# A minibinder for a fly mitochondrial import subunit

A lone tryptophan, the only one in its chain, sits on a helix of our target, a mitochondrial import inner membrane translocase subunit from Drosophilinae. Every structure and binding effect here is computed, and none is measured.

Target: MAHTVDKGEIMDQVKQQIAVANAQELLTQMTTKCFKKCINKPGTSLDASEQKCVSLCMDRFMDSWNLISRTYGQRLQREQSKM

Starting 94-residue binder: SRRRRAEEVVRAYFEGLRRRVRRLARSGLPAEERRAFLRIEGVIAAVYVKLGPYVSREALAEYLRIFLAKVAPLVPDPELREELVEFVERLVSR

A model of the two together, with the target as the first chain:
């Protein structure tokens, strides 16, 4: 029943965990790209328009993050539940 | 100055890093959460250094608060969340 995990499949799971562990790059891209898109002028504080822009921009990146995390977690659960 | 400020942020981040890694290793928290905490903390420091010269300290702290709110679900432990909030708040309190 759960005889399908072999050496190659274990390495793929490790590679997937390593790929998910590169989340720092995604978060760094989110913060730098949303800043460039939304912040127009150096100033004292963010105005309401800039805050809304930043929030929506980051929501787009977090939707991608949540999708990747859900897909990866669902795959791990399916593999573990077959044991 | 902004240069001195950036140096203070970098120093504070690295000064306690080994201790935080050891504490997290003993915490019993999931490995994914422990890694997310350290990455988020590092991103806060890196963003401050990269963007600090271009915006006021106040605006940058507001920006980082929005960032932290968006990534907070990656760190469900309330003590770790509090540590991240405190780190961002130090950027403003000076």
């Amino acid at each position: 029943m759960a005889h399908t995990v072999d050496k190659g499949e274990i390495m793929d799971q490790v590679k997937q965990q390593i790929a998910v562990a590169n989340a720092q790059e995604l978060l760094t891209q989110m913060t730098t790209k949303c800043f460039k898109k939304c912040i127009n002028k150096p100033g004292t504080s963010l105005d309401a328009s800039e805050q809304k822009c930043v929030s929506l921009c980051m929501d787009r990146f977090m939707d991608s993050w949540n999708l990747i995390s859900r897909t990866y977690g669902q795959r791990l659960q399916r593999e573990q539940s077959k044991m | 100055s902004r240069r001195r400020r950036a140096e203070e942020v970098v120093r504070a981040y690295f000064e306690g890093l080994r201790r935080r890694v050891r504490r997290l290793a003993r915490s019993g928290l999931p490995a994914e959460e422990r890694r997310a905490f350290l990455r988020i903390e590092g991103v806060i420091a890196a963003v401050y250094v990269k963007l600090g010269p271009y915006v006021s300290r106040e605006a940058l702290a507001e920006y980082l608060r929005i960032f932290l709110a968006k990534v907070a679900p990656l760190v469900p432990d309330p003590e770790l969340r509090e540590e991240l909030v405190e780190f961002v708040e130090r950027l403003v309190s000076r």

Each trial makes one mutation in the template, the best design so far, and is judged against it. Mutated positions always belong to the binder.

## Binder helix 2 and the target's F35

Q: Does L51→Y tend to improve or spoil predicted binding?

A: It improves it greatly. The starting design has no reliable modelled placement, whereas Y51, on helix 2, packs against the target's F35. Ring-to-ring packing may supply an anchor that leucine cannot. This variant becomes the template.

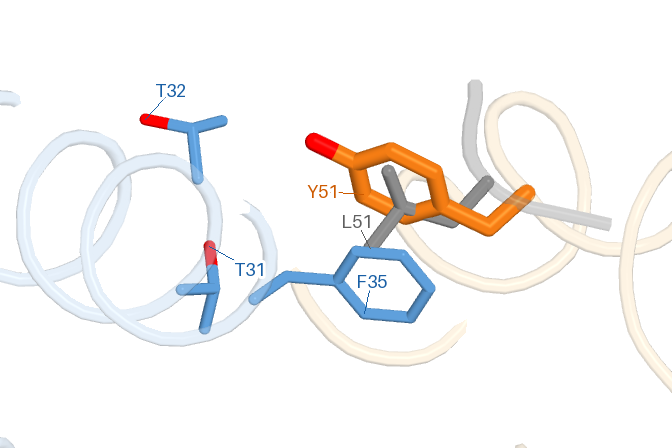
L51→Y near target T31, T32 and F35, with the old side chain gray, the new one orange and target residues blue. In every panel, a dashed line is a polar contact in that particular model; the description keeps to bonds found in a majority of the models.

## Along binder helix 3

Q: Would E62→D help or hurt the modelled interaction?

A: Neither, really. Both acids touch the target's loop residue L46, and aspartate also hydrogen-bonds to its backbone. Elsewhere, binder F67 loses touch with target L27. The template keeps E62.

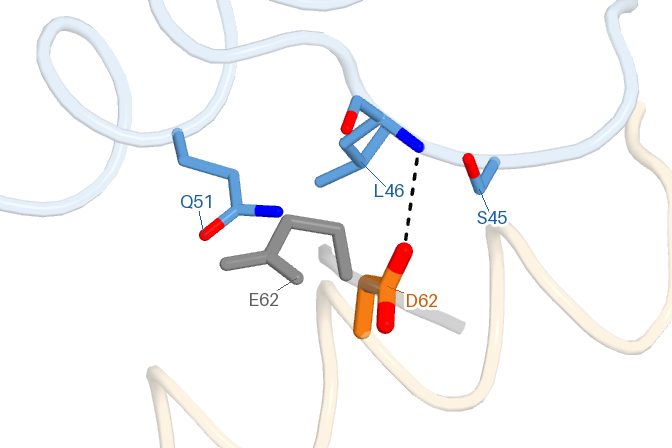
E62→D beside target S45, L46 and Q51.

Q: After I66→Y, does predicted binding go down?

A: Yes, sharply. Isoleucine rests against the target's Q51, V54 and S55, but with tyrosine the binder finds no convincing position. The larger ring probably crowds this spot, so I66 stays.

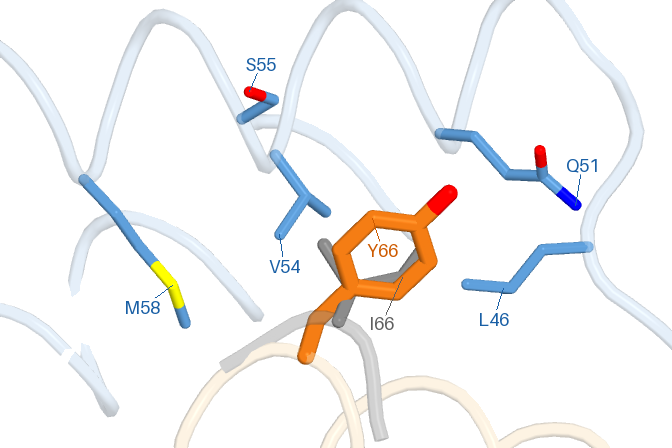
I66→Y among target Q51, V54, S55 and M58.

Q: Y63→K: keep or toss, going by computed binding?

A: Toss; it worsens greatly. Y63 packs against target T31, C34, F35, I39, V54 and M58, and hydrogen-bonds to the backbone of T31 and F35. Lysine yields no dependable complex, plausibly because a flexible, charged chain suits this largely nonpolar pocket poorly.

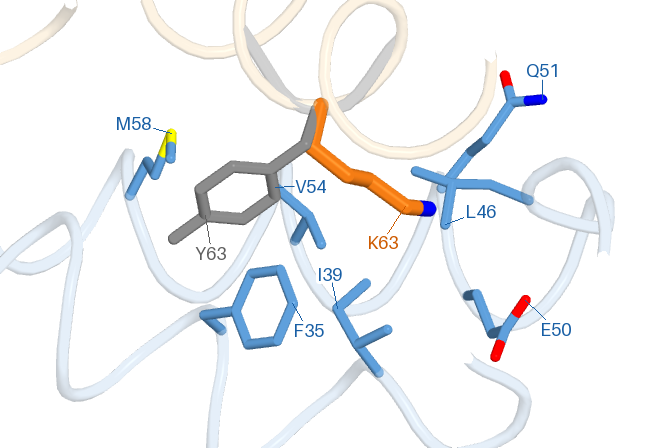
Y63→K laid onto the template's pose, near target F35, I39, V54 and M58.

Q: Is F67→Y predicted to enhance affinity, reduce it or be neutral?

A: To reduce it strongly. F67 lies against the target's L27, M30, T31 and M58, and tyrosine keeps all but L27. That contact also vanishes harmlessly with E62→D, so the added hydroxyl may itself fit badly in these greasy surroundings. F67 stays.

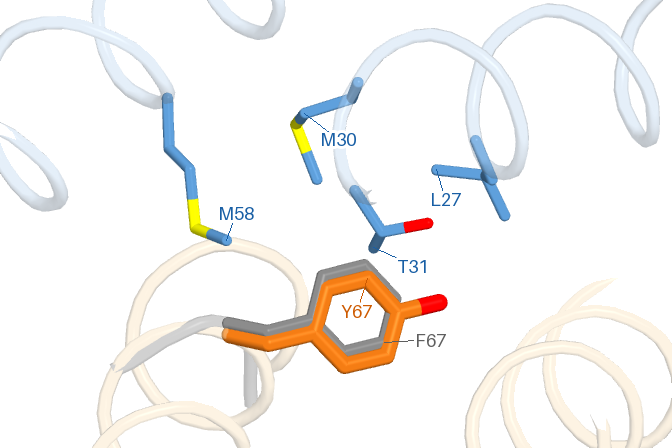
F67→Y with target L27, M30, T31 and M58.

## Where the helices meet

Q: Is I40→G expected to improve or spoil binding?

A: To spoil it badly. I40, on helix 2, only grazes target L27, yet the glycine variant has no reliable placement. So slight a contact hardly explains this; glycine may weaken the helix or the binder's own packing. I40 stays.

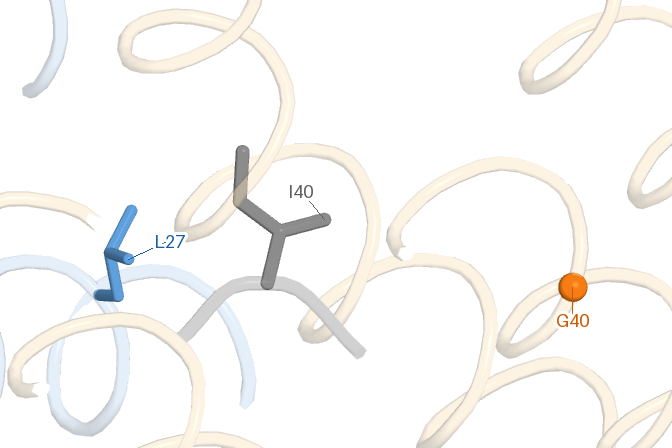
I40→G laid onto the template's pose, near target L27.

Q: Would K70→Q help or hurt, as modelled?

A: Hurt, a great deal. From helix 3, K70 forms a salt bridge with target D59, hydrogen-bonds to S55 and packs along S55, M58 and D59. Glutamine leaves the complex uncertain, which suggests that the positive charge matters. K70 stays.

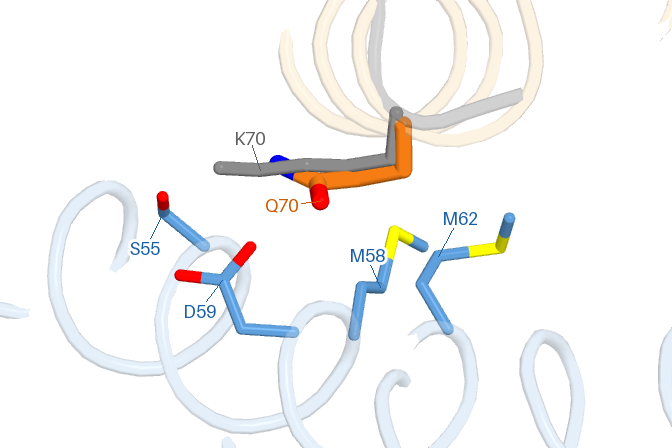
K70→Q laid onto the template's pose, near target S55, M58 and D59.

Q: Does computed binding fall after V43→W?

A: Yes, steeply. The small valine on helix 2 sits against target T31, and no credible arrangement emerges with tryptophan. There is probably too little room for its double ring, so V43 stays.

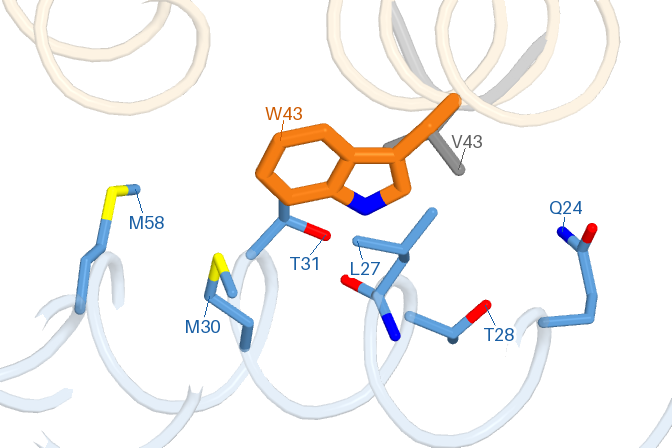
V43→W laid onto the template's pose, near target L27, T28 and T31.

Q: F67→M: keep or toss, on the prediction?

A: Toss; modelled binding is far poorer. Methionine retains only target M58, giving up L27, M30 and T31, while binder R39 loses target A23. A flexible chain seems a poor substitute for the broad ring, even though both are hydrophobic.

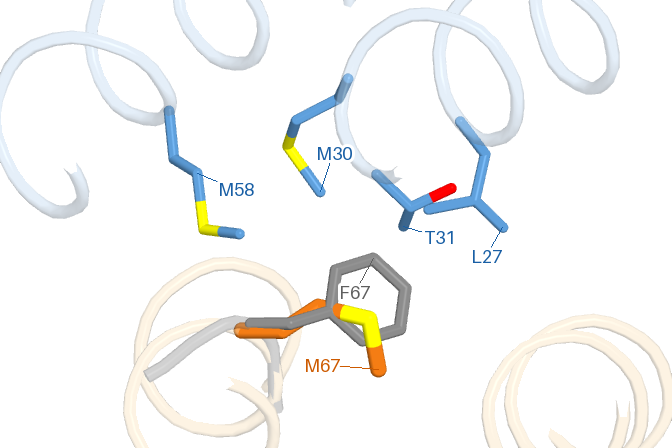
F67→M with target L27, M30, T31 and M58.

## Around the target's T31 and F35

Q: Does Y51→N class as enhancing, reducing or neutral for predicted affinity?

A: Strongly reducing. The template's packing on target F35 gives way to an unsettled complex. Neither small, polar asparagine nor the original leucine matches tyrosine, which points to the value of a ring here. Y51 stays.

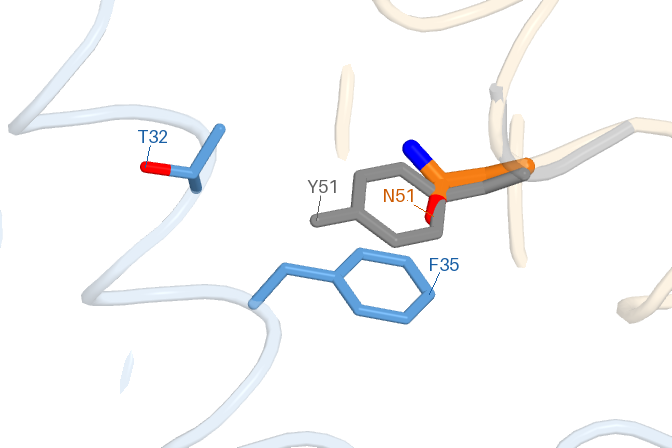
Y51→N laid onto the template's pose, near target T32 and F35.

Q: Does Y63→M tend to improve or spoil modelled binding?

A: It spoils it severely. Tyrosine spans the pocket between target F35 and M58, while methionine gives no trustworthy placement. Lysine's charge is therefore unlikely to be the whole story, since methionine is neutral but also lacks the ring and hydroxyl. Y63 stays.

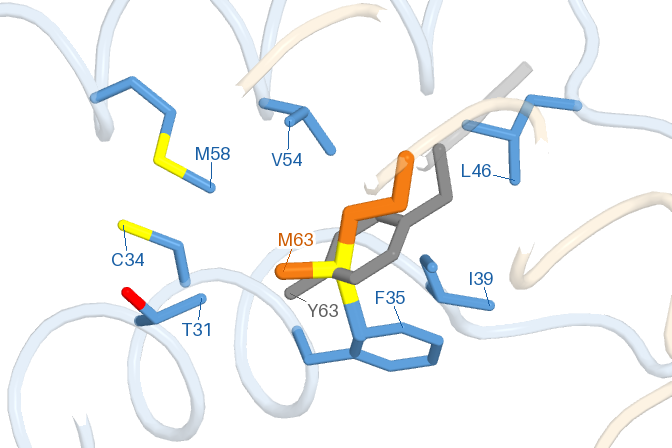
Y63→M among target T31, F35, I39, V54 and M58.

Q: Would F67→V be expected to help or hurt?

A: Hurt, plainly. Valine reaches target T31 and M58 but misses L27 and M30. Binder Y63, I66 and K70 also lose packing on target C34, S55 and D59, respectively. Valine is probably too short, though the contacts do not explain why it costs less than tyrosine or methionine. F67 stays.

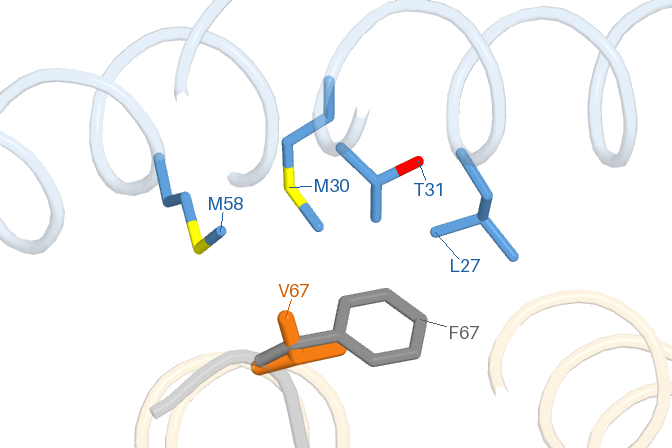
F67→V with target L27, M30, T31 and M58.

Q: With Y63→L, does predicted binding drop?

A: Yes, heavily, and again the binder has no clear placement. Leucine is hydrophobic, but its side chain cannot copy tyrosine's hydrogen bonds to the backbone of target T31 and F35. Y63 stays, although these substitutions do not separate the roles of ring and hydroxyl.

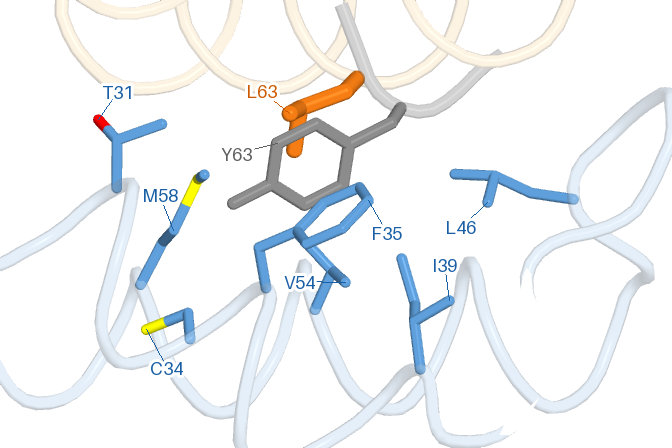
Y63→L among target T31, F35, I39, V54 and M58.

## Toward the target's W65 and nearby surfaces

Q: R35→Y: keep or toss, for computed binding?

A: Toss; it is clearly worse. R35, on helix 2, merely brushes target V20, and tyrosine makes no lasting contact with the target. Binder Y63 also loses target C34. These small changes leave the decline largely unexplained.

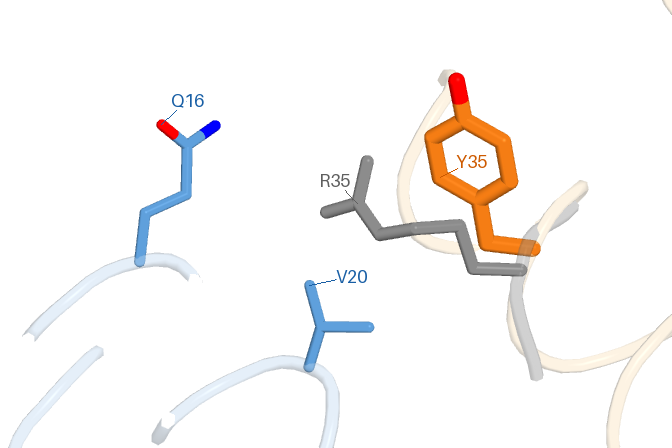
R35→Y near target Q16 and V20.

Q: Is A36→L enhancing, reducing or neutral for modelled affinity?

A: Clearly enhancing. Alanine on helix 2 makes no consistent contact, whereas leucine reaches the target's tryptophan, W65. Covering part of that ring likely adds hydrophobic packing. The gain comes even though binder K50 now lies near the similarly charged target K36. This variant becomes the template.

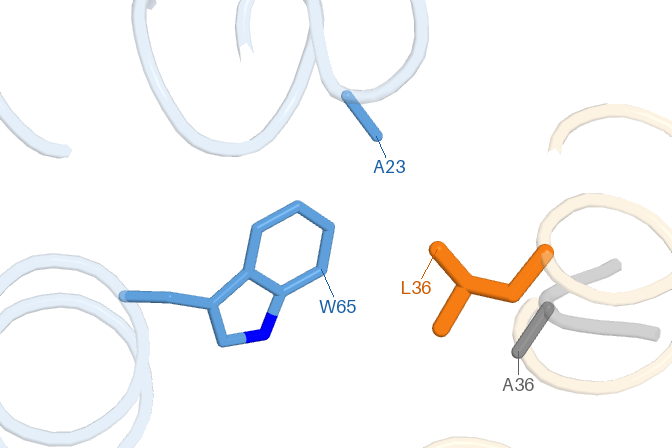
A36→L near target A23 and W65.

Q: Does L74→K improve or spoil predicted binding?

A: It seems to do neither. Both side chains reach from helix 3 to pack on target M62 and W65, and lysine adds a hydrogen bond to target N66. Its long carbon stem can apparently stand in for leucine. The template keeps L74.

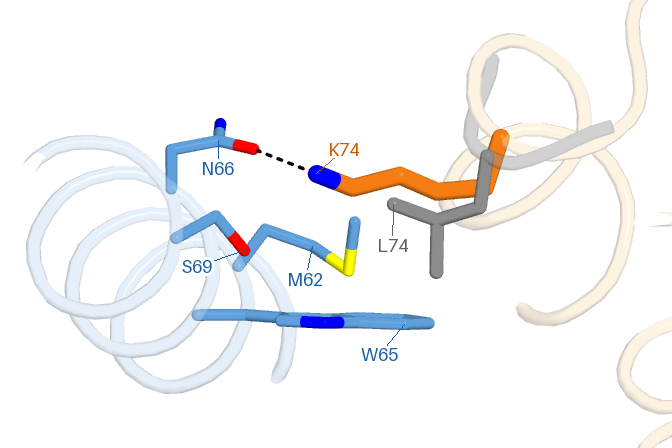
L74→K beside target M62, W65 and N66.

Q: Would L29→V help or hurt the computed interaction?

A: Neither to any real degree. This position lies in a binder loop, where neither leucine nor valine stays in touch with the target, so little effect is unsurprising. L29 stays.

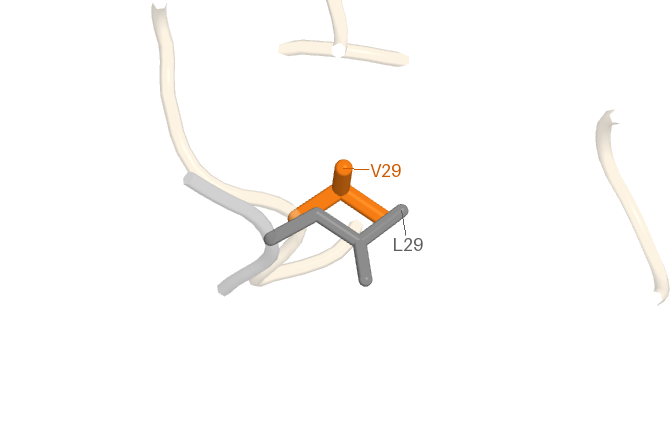
L29→V, with no target residue close enough to be drawn.

Q: After K70→L, is binding predicted to go down?

A: Yes, by a wide margin, and the complex becomes uncertain. Leucine can offer neither the salt bridge to target D59 nor the hydrogen bond to target S55. With polar glutamine faring badly too, lysine's charge and reach are the likely requirements. K70 stays.

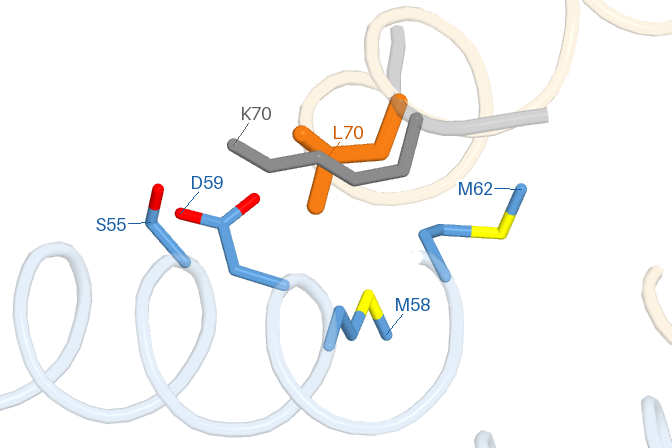
K70→L laid onto the template's pose, near target S55, M58 and D59.

## The whole interface

The best design carries L51→Y + A36→L. It has a confidently modelled interface and is predicted to bind far better than the start.

Final binder: SRRRRAEEVVRAYFEGLRRRVRRLARSGLPAEERRLFLRIEGVIAAVYVKYGPYVSREALAEYLRIFLAKVAPLVPDPELREELVEFVERLVSR

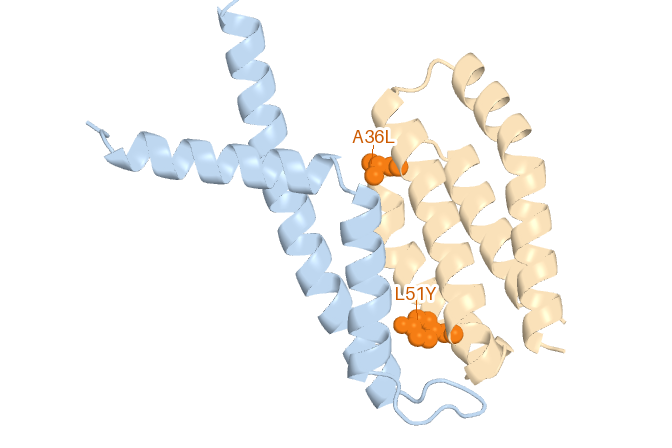
The final complex, with the target pale blue, the binder pale orange and the side chains changed by L51→Y + A36→L as orange spheres.

The predictions favor aromatic side chains at the heart of the binder's interface: Y51 against target F35, Y63 filling a nonpolar pocket and bonding to the target backbone, and F67 against target L27, M30, T31 and M58. They also favor a positive lysine at binder position 70, facing target D59, and a leucine at 36 to reach target W65. Compact hydrophobic residues suit binder positions 43 and 66. There is more freedom at binder 62, which accepts either acid, at 74, which accepts leucine or lysine, and at 29, away from the target.

The same predictions argue against non-aromatic residues at binder 51, 63 and 67, an added hydroxyl at 67, large rings at 43 or 66, and a neutral residue at 70. They also discourage glycine at 40 and tyrosine at 35, even though the original residues there scarcely reach the target.